# Mutating a nanobody against the acetylase RimI

The target is ribosomal protein S18 acetylase RimI from Eubacteriales: MKLMLKHLSSCYKVKQILEEDIWDVYILCKGNPTYYIYMKSEPTIENVKEDLTAFPPGKAMDDKHFVGFYKENQLIAIMDLIIEYPNNNTIFIGLFMLNKEYQGIGIGTKIINDALNFLKKEGYGCARLGFVKGNLQSEKFWTKNKFIPTGIEVEKENYTVVVMQRDL

The starting binder is a nanobody (VHH): QVKLQQSGGGLVQPGGSLRLSCAASESLTDRDTMGWYRQAPGNQRELVATISSFGRTKYADSVKGRFTISRDNAKNTVYLQMNNLEPGDTAVYYCNLRRSVGVVFSINYWGQGTQVTVSS

Predicted complex (target, then binder):
Amino acid sequence: MKLMLKHLSSCYKVKQILEEDIWDVYILCKGNPTYYIYMKSEPTIENVKEDLTAFPPGKAMDDKHFVGFYKENQLIAIMDLIIEYPNNNTIFIGLFMLNKEYQGIGIGTKIINDALNFLKKEGYGCARLGFVKGNLQSEKFWTKNKFIPTGIEVEKENYTVVVMQRDL
Amino acid sequence: QVKLQQSGGGLVQPGGSLRLSCAASESLTDRDTMGWYRQAPGNQRELVATISSFGRTKYADSVKGRFTISRDNAKNTVYLQMNNLEPGDTAVYYCNLRRSVGVVFSINYWGQGTQVTVSS
Repeated sequence: MKLMLKHLSSCYKVKQILEEDIWDVYILCKGNPTYYIYMKSEPTIENVKEDLTAFPPGKAMDDKHFVGFYKENQLIAIMDLIIEYPNNNTIFIGLFMLNKEYQGIGIGTKIINDALNFLKKEGYGCARLGFVKGNLQSEKFWTKNKFIPTGIEVEKENYTVVVMQRDL
Repeated sequence: QVKLQQSGGGLVQPGGSLRLSCAASESLTDRDTMGWYRQAPGNQRELVATISSFGRTKYADSVKGRFTISRDNAKNTVYLQMNNLEPGDTAVYYCNLRRSVGVVFSINYWGQGTQVTVSS
């Protein structure tokens, strides 16, 4: 199913991130060191390239929409969407990151709510994501946006992921 | 597709030592965690040891102080040095590569398995 990406936001221009956009994504990622501290990693150009084509088992590139949100040509957010994962009723948010200069003023909440409202109209019943356990900023953001812990935690080698879900 | 080729293993007396090796068919990345699991007949596969891309190790309680995991990124190889082996260490040992895909996803690759038998 092909998503009409422009409908993901009422306020911002939405484009699929392509290889030519990697530098801008990398700069946005470098501005968010807290995200990488909890994962015990660092952003690199190569890791950004890998994220553009990463998808879970059983999915393909046609199921993946790695998009950027733009205000007057400035990249202000990125979002990685996997449609119909883990099941046909679900949209999975693989990554969401807001430009540091736009944090704490409600822009992230607006972006998430607009995107989820559109996805609800497209027929999806829920959204799912994971955040790194211990990252209180992420936990507060997703809880404020009506995501509820599923009770599933996924242990990784360097961190634990808390899986959350929001019914649409 | 990453392929994992294991070597080592065999029969050893209690108190003896073995070293297992596992070579990956591709370069290891900073998103790869490698490890060893084991499975005795009739049991579930259990964790033995892991080593992250940053060199952080984790060991099952039953093997702490006796086993050492290490990795050589130039050779795309992980090793398990097993000392002071006990009959309870008898199992098929499987090499694992877990490649992180984003925050939540991962792909697991498994080696073919190698038998370790500790018997007098």

The site on RimI includes helix residues (Y35, M39, N47, E50, D51), a largely hydrophobic set of strand residues (I82, F92, G94, G130 to V132, V161) and loops around S41, P56 and E157. Numbering runs sequentially along each chain, with no antibody scheme.

All structures and binding outcomes here are computed, and none has been measured. Each mutant is compared with its parent, the best design so far. Mutations are always in the nanobody, and the partners they touch belong to RimI.

## S52N

S52 sits in CDR2. Its contacts are unknown, because the starting nanobody cannot be placed reliably on RimI. Predicted binding is essentially unchanged. Swapping hydroxyl for amide leaves the placement uncertain, and the starting design remains the parent.

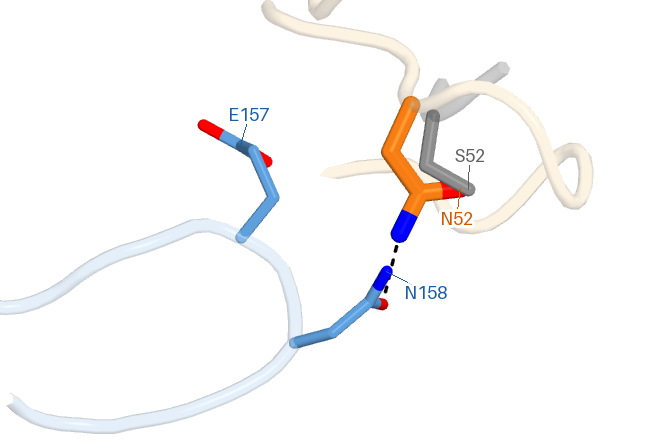
S52N near target E157 and N158, with the old side chain gray, the new one orange and target residues blue. In every panel, a dashed line is a polar contact in that particular model; a bond that most other predictions lack is treated as absent in the text.

## R56Y, R98S and F105Y

This mutant removes arginines from CDR2 and CDR3 and adds a hydroxyl to F105 in CDR3, all without known partners. It ranks about level with the parent. There is still no dependable interface to interpret, and the mutations are dropped.

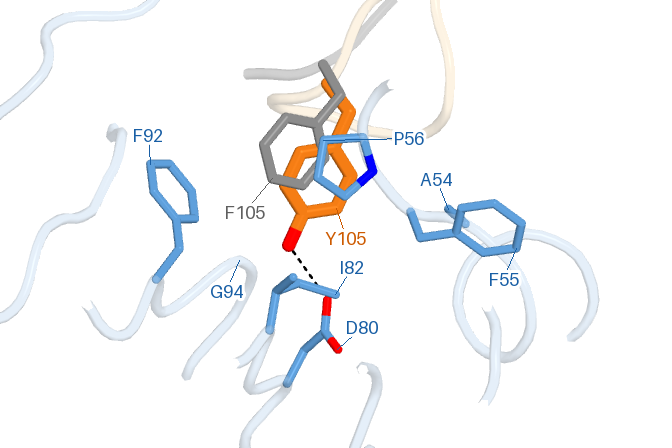
F105Y among target residues including P56, I82 and F92.

## V104N

V104 in CDR3, also without assignable contacts, becomes a polar asparagine. The predicted effect is positive, and this becomes the parent.

The nanobody now takes a defined position. N104 rests against target F92 and G130 and hydrogen bonds to the backbone of G94 and G130. Glycines leave their backbone accessible, so an amide plausibly finds an anchor here that valine's side chain cannot use.

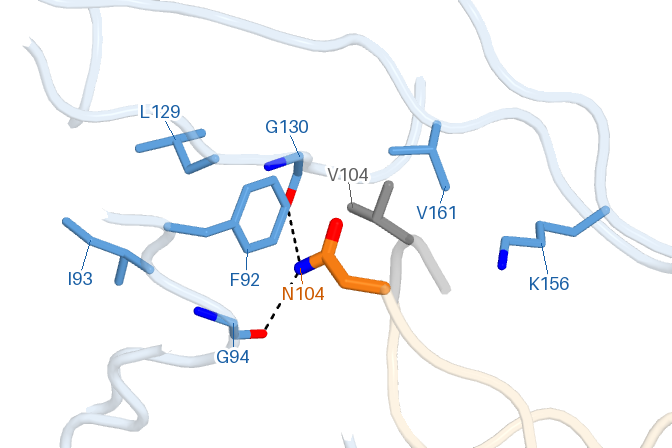
V104N beside target F92, G94 and G130.

## S52N, G102N and V103I

In the parent, S52 grazes target E157. In CDR3, the G102 backbone hydrogen bonds to Y159, while V103 bonds through its backbone to Y35 and Y159 and nestles among Y35, M39, F131, V132 and V161. Predicted binding is improved, and all three mutations carry forward.

N52 hydrogen bonds to target N158 and the E157 backbone, and N102 to D51. I103 keeps its backbone bonds and trades packing against V161 for Y159. In CDR1, nanobody D30 gains S41 and R31 gains M39, although R31 loses a salt bridge to E50 and N104 lets go of G130. The new amides and a better-filled hydrophobic pocket may both contribute, but no mutation can be credited alone.

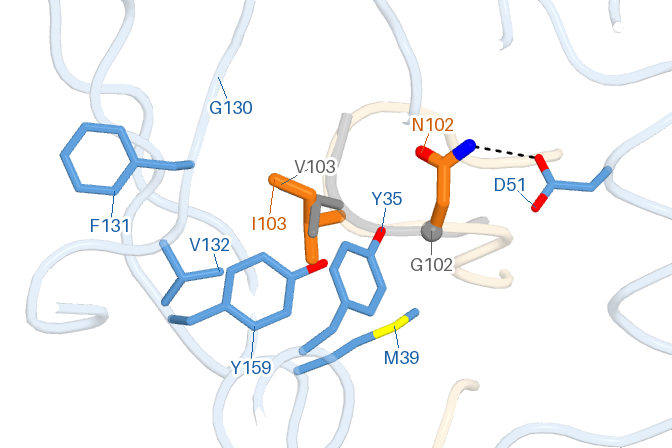
V103I and G102N with target Y35, M39, D51 and Y159.

## N102H, N104V and F105P

N102 bonds to target D51, N104 contacts F92, G94 and K156, and F105 lies against A54, P56, I82, F92 and G94. Replacing all three is expected to hurt badly, so the parent stays. The mutant has no reliable placement, perhaps because it loses both amides and the phenyl ring while proline constrains the loop.

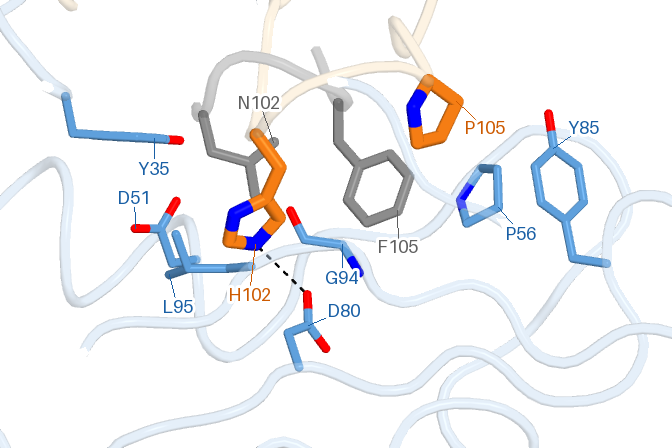
N102H and F105P near target Y35, D51, P56 and G94.

## R98K, N104V and F105D

R98 forms a salt bridge with target E157, while N104 and F105 share the surface around F92 and G94. This mutant ranks lower and is set aside.

The nanobody shifts, and K98 finds no lasting partner. V104 keeps the F92 and K156 contacts but loses the G94 bond, and D105 touches P56 and bonds to Y85. CDR1 exchanges its bonds to S41 for N47 and D51. Lost aromatic packing is a plausible cost, though the mutations are not separated.

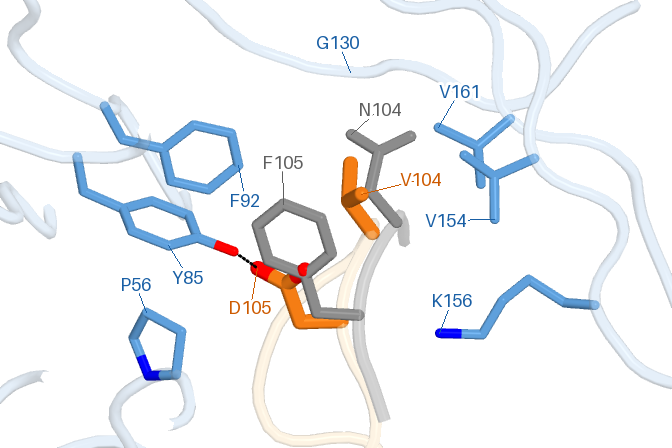
F105D and N104V near target P56, Y85 and F92, with the parent laid onto the new pose.

## D30I, I103L and N104D

D30 hydrogen bonds to target S41, I103 fills the pocket around Y35 and F131, and N104 bonds to the G94 backbone. The predicted effect is strongly negative, and nothing is kept. No trustworthy pose emerges. Aspartate's side chain cannot donate a hydrogen bond as asparagine's does, which may matter, as may leucine's different branching or the loss of D30.

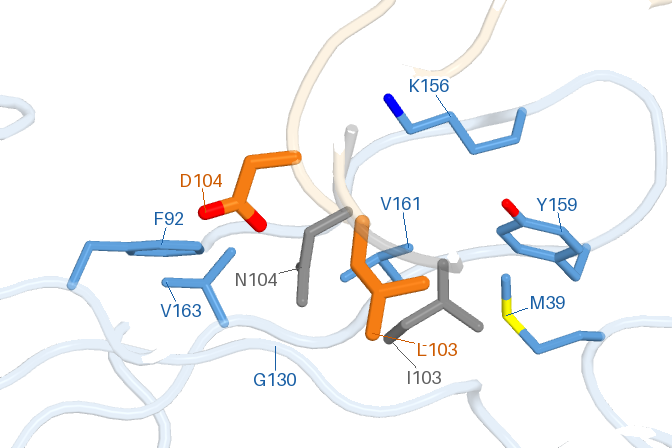
I103L and N104D among target M39, F92, K156 and Y159.

## R31Y, S53T and F105P

R31 lies along target M39, S41 and N47, bonding to S41 and the E42 backbone. S53 in CDR2 only brushes N158, and F105 covers the patch around I82. Predicted binding is sharply reduced, and the parent stands. The complex becomes uncertain, as with the earlier F105P mutant, but losing R31 could also be responsible.

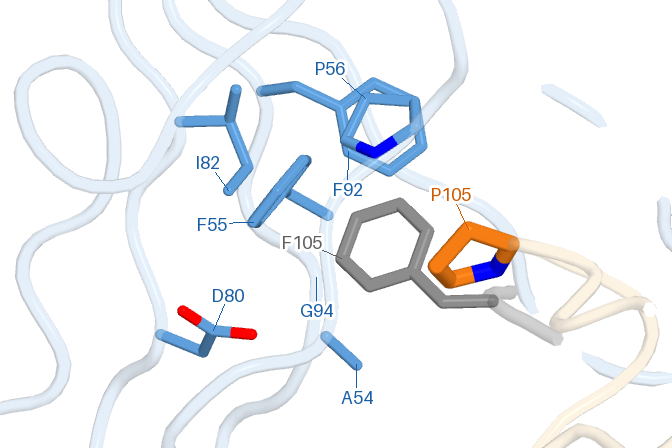
F105P near target P56, I82 and F92, with the mutant laid onto the parent's pose.

## N52Y

N52 hydrogen bonds to target N158 and the E157 backbone. With tyrosine here, the mutant ranks far lower and is discarded.

Y52 leans on E157 but makes neither bond. Nanobody S53 picks up bonds to E157 and R31 regains E50, while D30 loses S41 and R31 loses M39. This single mutation suggests that the target loop suits a compact polar group, and that a bulky ring disturbs neighboring contacts.

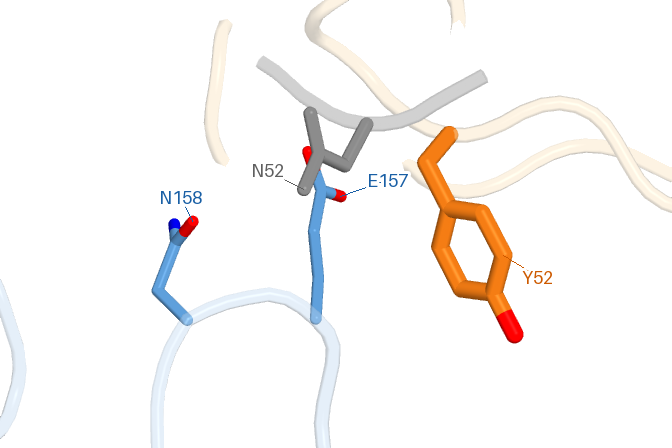
N52Y beside target E157 and N158.

## R99G, V101A and F105Y

In CDR3, R99 pairs with target E50, V101 sits against E50, D51 and A54, and F105 occupies its hydrophobic patch. The combination is expected to hurt greatly and is not retained. With no clear pose, the cause is open: a lost salt bridge, a more flexible loop, reduced packing or a poorly accommodated hydroxyl could each contribute.

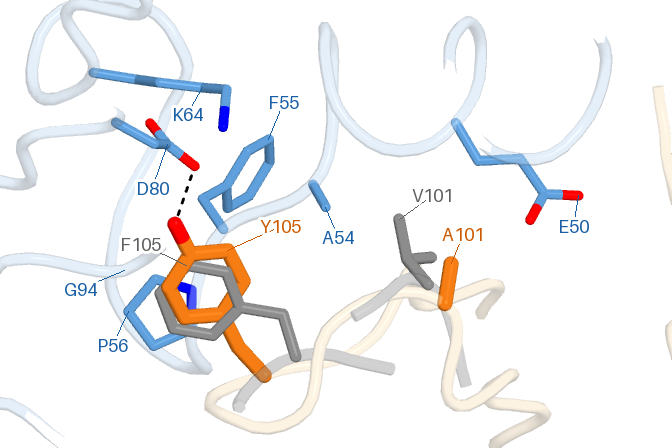
F105Y and V101A near target E50, A54, P56 and D80.

## R31G, T33V and N104Y

R31 holds the target's S41 loop, T33 in CDR1 touches E157, and N104 sits by F92 and G94. Predicted binding is much reduced, leaving the parent in place. The nanobody again lacks a settled position. Glycine removes the arginine side chain entirely, and tyrosine may be too large for the space at 104.

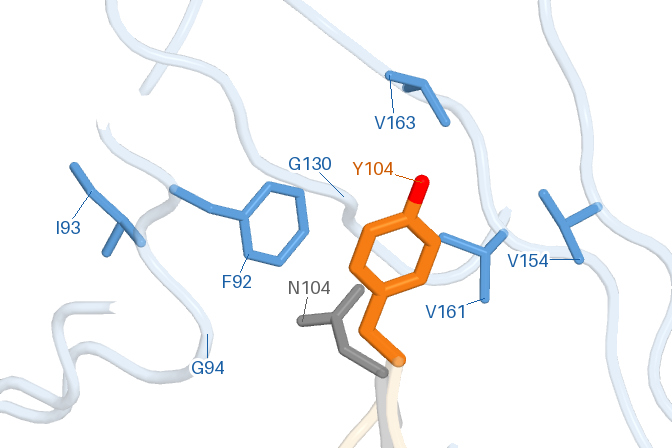
N104Y among target F92, G94, G130 and V161.

## F54Y

F54 in CDR2 rests against target K40 and N158. Adding a hydroxyl has a roughly neutral predicted effect, so phenylalanine stays. Y54 keeps both contacts and adds a hydrogen bond to the K40 backbone, which may only repay the cost of taking those groups out of water.

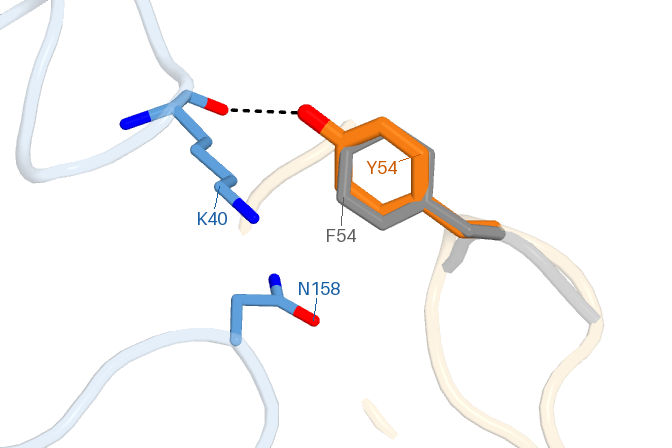
F54Y with target K40 and N158.

## R98L

Leucine replaces the arginine that pairs with target E157. Predicted binding is about unchanged, and R98 stays. L98 hardly reaches E157, while nanobody I103 gains contact with V161. The salt bridge therefore looks dispensable, hinting that positions 104 and 105 mattered more in the R98K mutant.

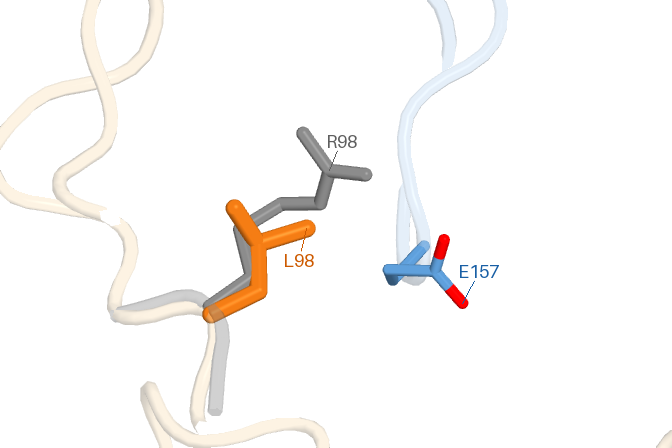
R98L beside target E157.

## F54L, V101R and N104D

F54 touches target K40 and N158, V101 touches E50, D51 and A54, and N104 bonds to G94 and K156. The mutant ranks far lower than the parent and is dropped.

In a shifted pose, L54 meets E157, R101 forms a salt bridge with D51, and D104 pairs with K156 and bonds to Y85. The G94 bond and the CDR1 bonds to S41 disappear. The new charge pairs apparently fail to make up for the arrangement they displace.

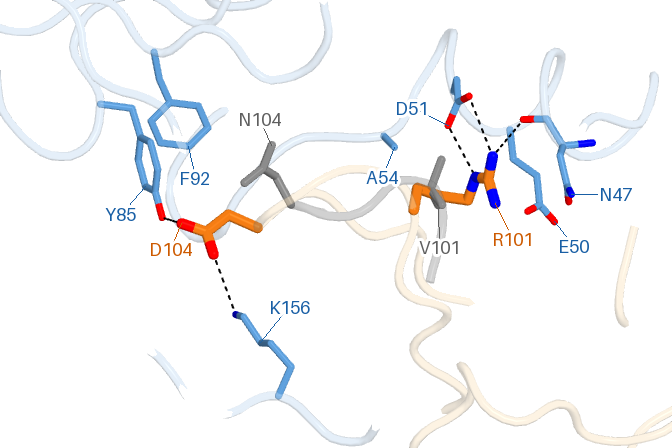
V101R and N104D with target N47, D51, Y85 and K156.

## M34V, K58R and S106E

M34 in CDR1, K58 in CDR2 and S106 in CDR3 have no persistent target partners. Together, the mutations are expected to help, and all are kept.

V34 stays off the target, R58 just reaches E157, and E106 skims K156. Nanobody N52 now packs against E157 and bonds to its side chain, while I103 loses its backbone bond to Y159. Better charge matching or subtle loop repositioning is possible, but these light contacts do not clearly explain the gain.

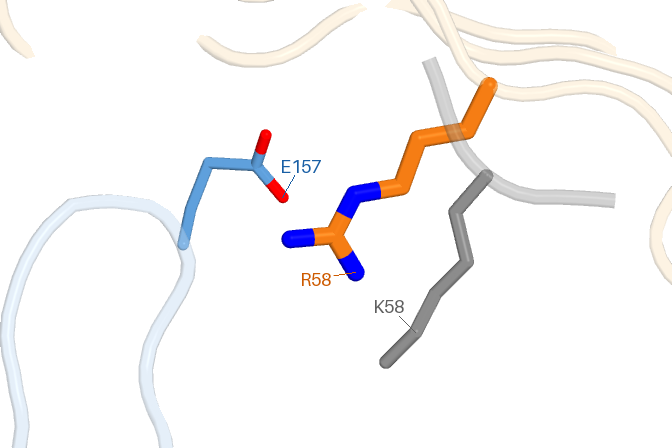
K58R near target E157.

## The best design

The best design carries M34V, S52N, K58R, G102N, V103I, N104 in place of V104, and S106E. It ranks far higher than the start, with moderate confidence in its predicted interface.

Its sequence is: QVKLQQSGGGLVQPGGSLRLSCAASESLTDRDTVGWYRQAPGNQRELVATINSFGRTRYADSVKGRFTISRDNAKNTVYLQMNNLEPGDTAVYYCNLRRSVNINFEINYWGQGTQVTVSS

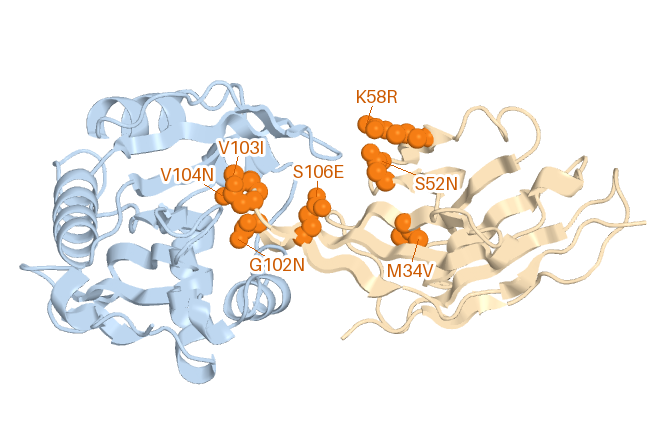
The whole final complex, with RimI pale blue, the nanobody pale orange and side chains that differ from the start as orange spheres.

## What RimI wants from a binder

The predictions favor a CDR3 that mixes hydrophobic packing with small amides. The clearest case is nanobody N104, which reaches the target's G94 backbone. On either side, aliphatic I103 fills the pocket at Y35, M39 and F131, and aromatic F105 covers P56, I82 and F92. Positive R99, compact V101 and polar N102 meet the target's acidic E50 and D51. Those five positions were only changed in combinations, so their individual preferences are less certain.

Outside CDR3, the favored nanobody has a small hydrogen-bonding residue at 52 facing target E157 and N158, and polar D30 and R31 facing S41. Position 54 accepts phenylalanine or tyrosine, and 98 can do without its charge.

The predictions argue against tyrosine at 52 and, more tentatively, against replacing N104 or putting proline or aspartate at 105. They also disfavor new salt bridges that come at the expense of the existing hydrogen bonds to RimI's G94 and S41.